Student: How does a binder grip a surface that mixes nonpolar side chains, charges and backbone groups that would otherwise bond to water? The target is a bacterial antibiotic biosynthesis monooxygenase, and the binder is a nanobody, numbered sequentially rather than by an antibody scheme.

Target: MLGREEEGILMFVVVAKIKAKAGKGDELAEVFKRLVDYVTENEADTLTYICSRSSKNPDEFVFFERYVNEKAFQDHTSSQQFIEMAAAMQGMVEGPVEMDTYQEIAGKF

Starting binder: EVQLVESGGGVVQPGGSLRLSCVASRITDGLLGVAWYRQTPGNQRDWLATIFLNGFALYADSVKGRFTVSRDNAKNTVYLQMNSLRPEDTALYYCRDGNEKYWGQGTLVTVSS

This is the structural model for those sequences.
Amino acid sequence: MLGREEEGILMFVVVAKIKAKAGKGDELAEVFKRLVDYVTENEADTLTYICSRSSKNPDEFVFFERYVNEKAFQDHTSSQQFIEMAAAMQGMVEGPVEMDTYQEIAGKF
Amino acid sequence: EVQLVESGGGVVQPGGSLRLSCVASRITDGLLGVAWYRQTPGNQRDWLATIFLNGFALYADSVKGRFTVSRDNAKNTVYLQMNSLRPEDTALYYCRDGNEKYWGQGTLVTVSS
């Protein structure tokens, strides 16, 4: 928090949206919880990793992710646990993962 | 502004195979997976498969087991290998980068007996 702002480092942000097939939302949520647990325990350079479920549609999910830089994001997507999560999603999703990237400009942490 | 070009379509008999190509003028460093879609007249574009920068792929149930997506990052190219083709696979096929806001012209696949 204080040290990172003093260094002038701007975090790399990813927002990813995933829609489960009808009726697969609960199963997919369990997959995502396991991934979040792994990231929490193992990825020091993934600063924020939040999976949220839409209040309007229980089959829709969004990830809000903050990385120290883009390489940290690439390392995350190359990890064995990310690959296992992606494999577990097979058959549960209703389309592509929609993803957007952002440069952080401000935040309360 | 158009950054992906589809090719490789053609006419093939049922049971046949085709390989489509999607050539990019640039590849972003982020995970902006390349997705394949197809469209039949009067219908929305249907998602078929996505391949991520690391090479892992997801497939729609309709094509899982018959279609394989792959990528060659050195050539900025993504491929869709289509096997065991059926008449219902006849469509205009498109690829998109996750950050792409425009559709290309697509490549036509016709499967006919």

Tutor: It has to bury nonpolar surface while giving polar groups partners. All structures and outcomes here are computed, not measured. Initially, binder W47 lies on target G95 and P96, binder F56 and L58 cover a helix and the adjoining loop, and binder D61 pairs with target K21. The best design so far is our template.

Student: What does D29->G/G30->R/L31->I/L53->F do? Binder D29 and G30 graze target E70 and Q74, while neither leucine has a lasting contact.

Tutor: The variant ranks about level, so the template stays. Binder R30 forms a salt bridge with target E70, and binder F53 meets target Q74, without net benefit.

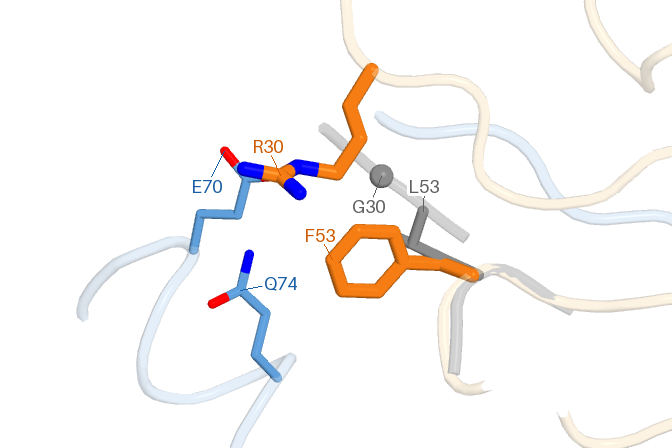
G30->R/L53->F by target E70 and Q74, with the old binder overlaid on the new pose, old side chains gray, new ones orange and target residues blue. These views use one predicted model apiece and draw its polar contacts as dashes; a bond that most other predictions lack is treated as absent in the text.

Student: And T50->V/F56->V/L58->M? Binder T50 brushes target P96, F56 covers target I83, A86 and A87, and L58 rests on target M89 and Q90.

Tutor: It ranks far lower, with no reliable placement on the target. Valine may be too short to replace the ring, though any of these edits could contribute.

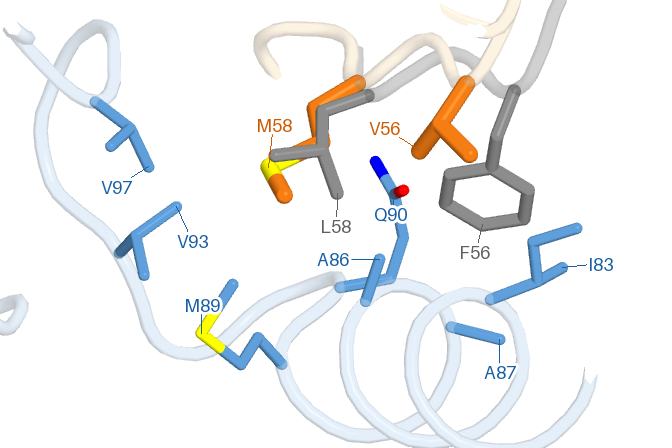
L58->M/F56->V near target I83, A86, M89 and Q90.

Student: What about G30->R/F52->Y? Binder G30 skims target E70 and Q74, and F52 just reaches target V97.

Tutor: This ranks higher and becomes the template. Binder Y52 hydrogen-bonds to the backbone of target V97 and lies against V97 and M99, while binder R30 only grazes target T101. The added hydroxyl probably helps by giving that backbone a partner, although it isn't tested alone.

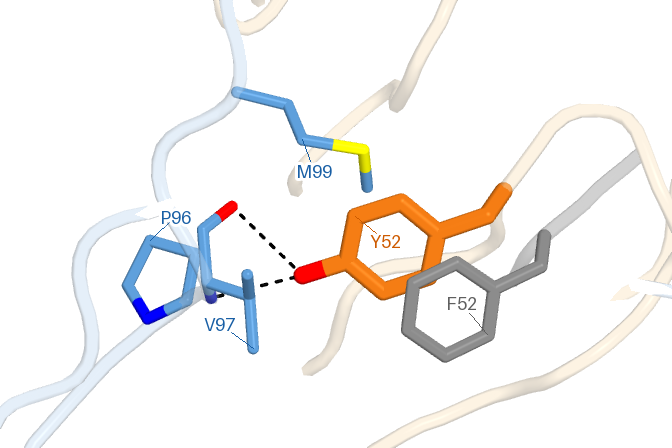
F52->Y beside target P96, V97 and M99.

Student: In R30->Q/L32->H/N54->T, the old arginine grazes target T101, the leucine rests on it, and the asparagine bonds to the backbone of target T77. What follows?

Tutor: It comes out behind in the prediction. Binder Q30 and H32 hydrogen-bond to target Q74 and E70 respectively, but the bonds to the target backbone at T77 and V97 disappear. The new bonds seem a poor exchange.

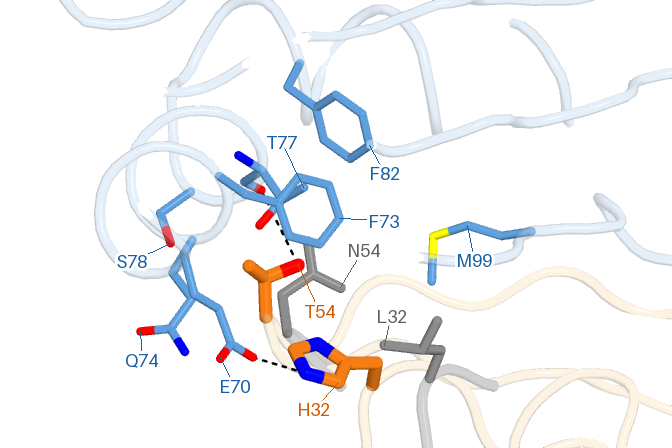
L32->H/N54->T among target E70, F73, T77 and S78.

Student: How about R30->S/L32->I/Y52->R/A57->V? Binder R30 and L32 sit at target T101, Y52 bonds to target V97, and A57 brushes target Q90.

Tutor: That ranks much lower, and no dependable complex emerges. A flexible, charged arginine plausibly suits the tyrosine's nonpolar surroundings poorly.

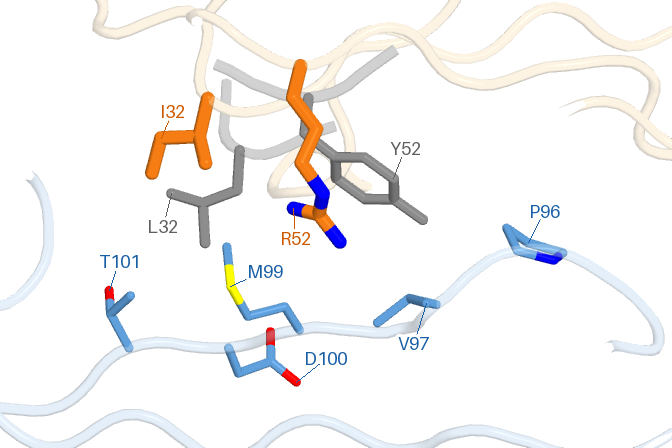
Y52->R/L32->I near target V97, M99 and T101.

Student: And Y52->S/L58->Q/N99->Y? Besides that tyrosine, it replaces binder L58, on target M89, and binder N99, lightly touching target M99 and D100.

Tutor: The prediction puts it far behind, with no trustworthy pose. Putting polar side chains at two packing positions may remove too much buried surface.

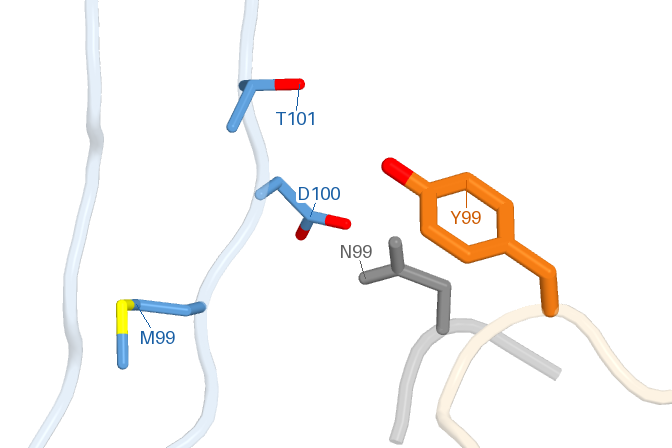
N99->Y by target M99, D100 and T101, with the variant overlaid on the earlier pose.

Student: What of L32->H/N54->R/N99->W? The leucine contacts target T101, and the asparagines respectively bond to target T77 and skim target M99 and D100.

Tutor: It ranks lower. Binder H32 meets target F73, W99 covers target D100 and T101, and R54 bonds to target S78 instead of T77. Losing that backbone bond may again outweigh the gains.

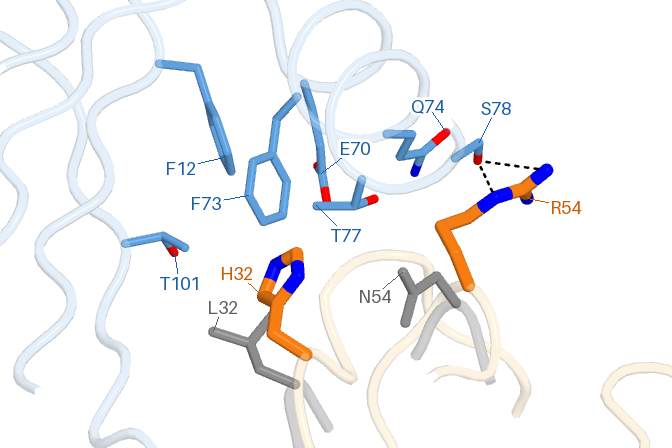
N54->R/L32->H around target F73, T77, S78 and T101.

Student: How does L32->I/Y52->P fare, changing the leucine on target T101 and the tyrosine on target V97 and M99?

Tutor: It falls far behind in the prediction. Binder I32 reaches target M99 and T101, but binder P52 holds no contact. Proline lacks tyrosine's reach and hydroxyl, and might also distort the binder's backbone.

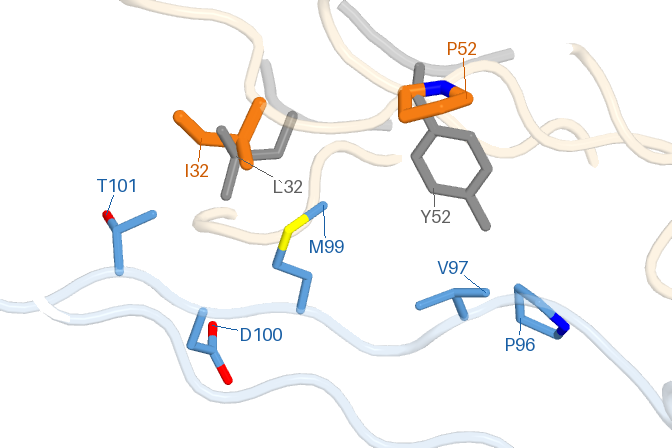
L32->I/Y52->P alongside target V97, M99 and T101.

Student: And L53->F/A57->T/G98->A/N99->S? Binder L53 and G98 have no stable partners, A57 grazes target Q90, and N99 grazes target M99 and D100.

Tutor: This comes out ahead in the prediction, and all its edits enter the template. Binder F53 settles against target F73 and T77, while the other new residues make only glancing contact. Aromatic packing is a plausible reason, but the same edit brings no net gain in the first variant, so context may matter.

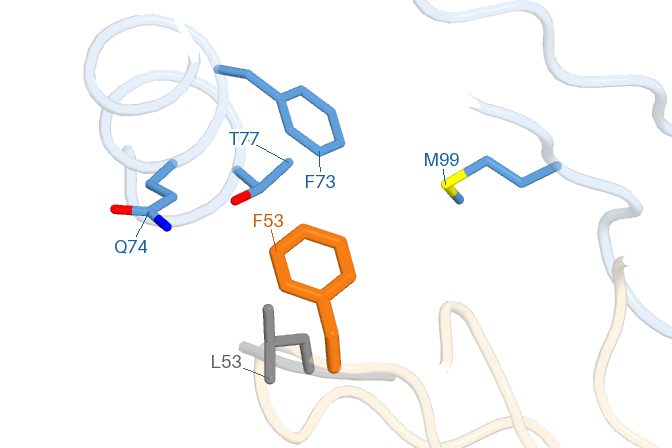
L53->F beside target F73, Q74 and T77.

Student: What about R30->H/Y52->M/F56->V/S99->K? Binder R30 now pairs with target E70, Y52 bonds to target V97, F56 covers target A86 and M89, and S99 brushes target M99 and D100.

Tutor: The variant ranks lower. The salt bridge and tyrosine bond vanish, binder M52 only skims target F82 and A86, and binder V56 meets target I83 and A86. Losing hold of target V97 probably contributes.

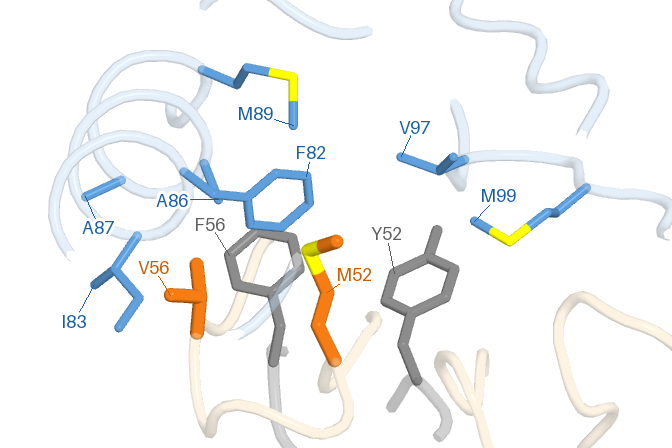
F56->V/Y52->M near target F82, I83, A86 and V97.

Student: Consider L32->M/T50->D/F56->W/L58->F. In order, the old residues lie on target M99 and T101, on P96, on A86 and M89, and on Q90 and V93.

Tutor: It ranks far lower, even though binder W56 adds target F82 and binder F58 adds target A86 and M89. Binder M32 moves to target F73, and binder D50 sits against target P96. Burying a carboxylate against proline may be costly, or the larger rings may fit badly.

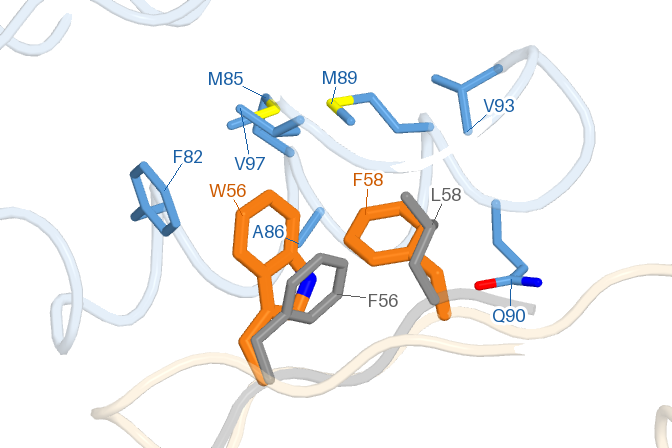
L58->F/F56->W among target F82, A86, M89 and V93.

Student: And L32->Y/L58->G/Y59->W? The leucines have those same contacts, and the backbone of binder Y59 bonds to target Q90.

Tutor: This comes out behind in the prediction. Binder Y32 and W59 preserve the old contacts, but G58 scarcely reaches target Q90. The missing leucine side chain is the likeliest cost.

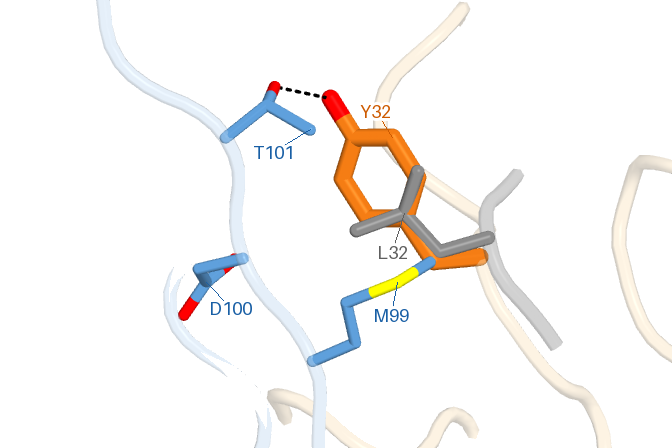
L32->Y beside target M99, D100 and T101.

Student: What happens with D29->G/V34->I/E100->G? None of these binder residues consistently touches the target.

Tutor: It ranks far higher and becomes the template. The new residues make no steady contact either, yet binder R30 gains target Q74, Y37 gains target P96, and R96 forms a salt bridge with target E98. Direct contacts at the edited positions don't explain this. Removing negative charges may ease repulsion from this acidic site, or the loops may settle differently.

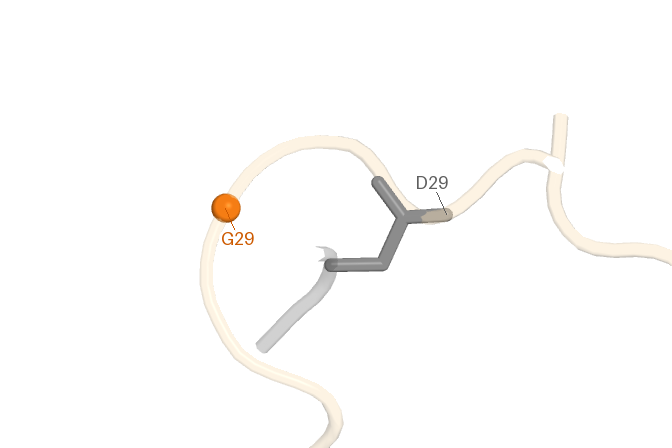
D29->G, with the old binder overlaid on the new pose and no target residue close enough to draw.

Student: And R30->I/F56->M? Binder R30 engages target E70 and Q74, while F56 covers target A86, A87 and M89.

Tutor: The ranking is essentially unchanged, and the template stays. Binder I30 rests on target E70, and M56 on target A86. The salt bridge appears dispensable, and a long nonpolar chain can apparently stand in for the ring.

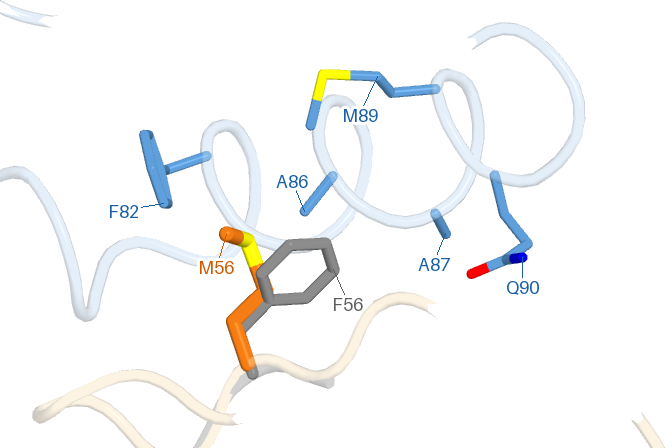
F56->M near target A86, A87 and M89.

Student: How about A35->K/N54->S/A98->V? Binder A35 touches target P96, N54 bonds to target T77, and A98 pairs backbone to backbone with target M99.

Tutor: It ranks much lower. Binder K35 gains a salt bridge with target E98, but binder S54 and V98 merely rest against their partners. Both bonds to the target backbone are gone, which likely costs more than the charge pair returns.

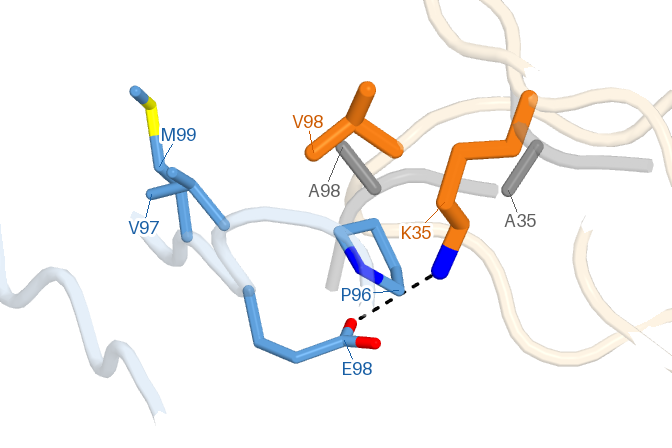
A98->V/A35->K by target P96, E98 and M99.

Student: What of L32->Q/T57->L/L58->S/S99->H? Binder L32 covers target M99 through T101, T57 grazes target Q90, L58 covers target M89, Q90 and V93, and S99 shares a backbone bond with target M99.

Tutor: It lands far behind in the prediction, and the pose shifts. Binder Q32 loses contact, S58 retains little, and H99 lies on target V97 and M99 without that bond. Binder L57 gains a backbone bond to target Q90, seemingly too little to replace the leucines' packing.

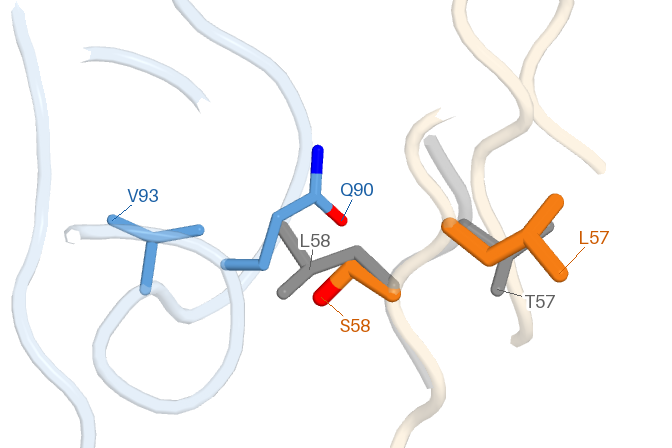
L58->S/T57->L by target Q90 and V93, with the old binder overlaid on the new pose.

Student: And Y52->F/A98->S? The old residues bond to the target backbone at V97 and M99 respectively.

Tutor: This ranks far lower. Binder S98 keeps its backbone bond, and F52 still lies on target V97 and M99 but has no hydroxyl to bond with. That points to the hydroxyl, although the serine could share responsibility, and binder F53 also loses target F73.

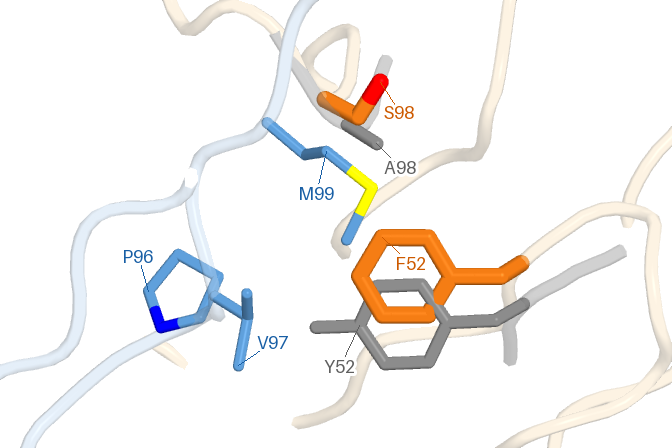
Y52->F/A98->S beside target P96, V97 and M99.

Student: What about F56->H/L58->Y/R96->Q? Binder F56 and L58 together cover target A86, A87, M89, Q90 and V93, and binder R96 pairs with target E98.

Tutor: The prediction places it far behind. Binder H56 meets target I83 and A86, Y58 misses target V93, and Q96 only brushes target P96. The lost salt bridge and more polar rings could both matter.

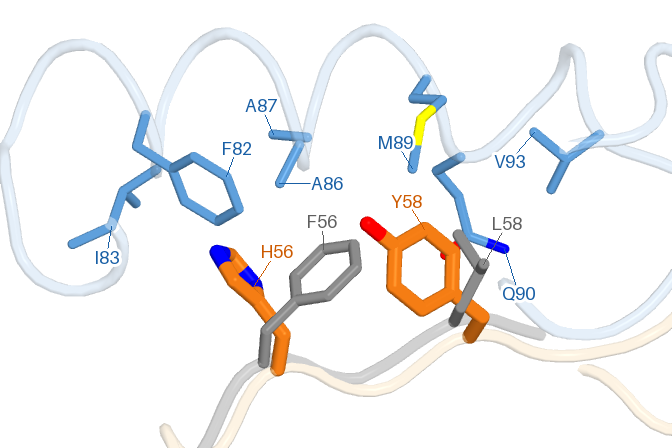
L58->Y/F56->H among target I83, A86, M89 and Q90.

Student: And T50->R/F53->K/F56->L/Y59->W? Binder T50 sits on target P96, F53 on target F73 and T77, and F56 on target A86, A87 and M89, while binder Y59 bonds to target Q90.

Tutor: It ranks far lower, with no convincing docked arrangement. Long, charged side chains probably suit the packing sites at binder positions 50 and 53 poorly.

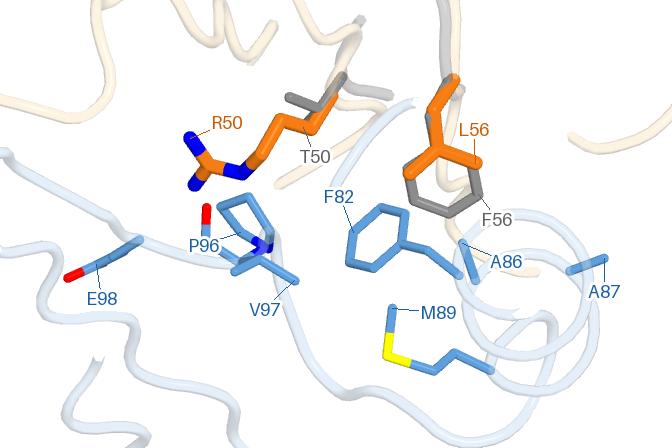
F56->L/T50->R near target A86, M89 and P96, with the variant overlaid on the earlier pose.

Student: Which design is best overall, and what does this target want?

Tutor: The best carries D29->G/G30->R/V34->I/F52->Y/L53->F/A57->T/G98->A/N99->S/E100->G. It ranks far higher than the start, and its interface is predicted with confidence.

Final binder: EVQLVESGGGVVQPGGSLRLSCVASRITGRLLGIAWYRQTPGNQRDWLATIYFNGFTLYADSVKGRFTVSRDNAKNTVYLQMNSLRPEDTALYYCRDASGKYWGQGTLVTVSS

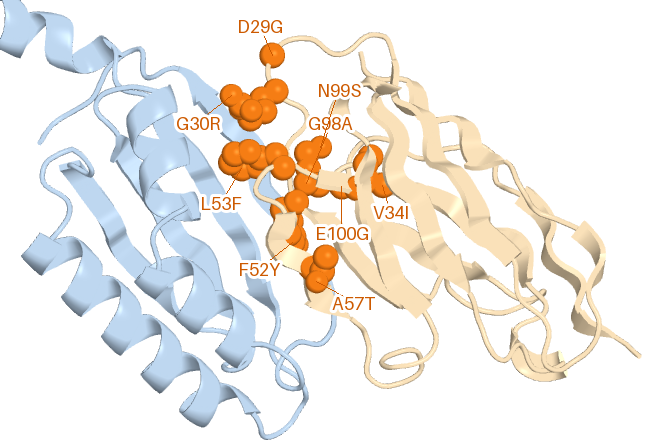
The final complex, with the target pale blue, the binder pale orange and side chains that differ from the start as orange spheres.

Tutor: Because the edits come in groups, lessons about single positions are inferences. The predictions favor hydrogen bonds to the target's backbone: from binder Y52 to target V97, from binder N54 to target T77, and from the backbones of small binder residues at 98 and 99 to target M99.

Around these bonds they favor nonpolar packing. Binder L32 lies along the target strand, binder F53 meets target F73, and binder L58 covers target M89 and V93. Binder position 56 takes phenylalanine, or perhaps methionine, against target A86. Binder W47 and Y37, with the compact A35 and T50, surround target P96.

The favored charges complement the site, with binder R96 and K101 facing target E98 and D100, binder D61 facing target K21, and no acids at binder positions 29 and 100. The predictions argue against replacing binder Y52 or N54, shrinking binder L58 or making it polar, crowding target P96 with charged side chains, and trading backbone hydrogen bonds for extra side-chain contacts.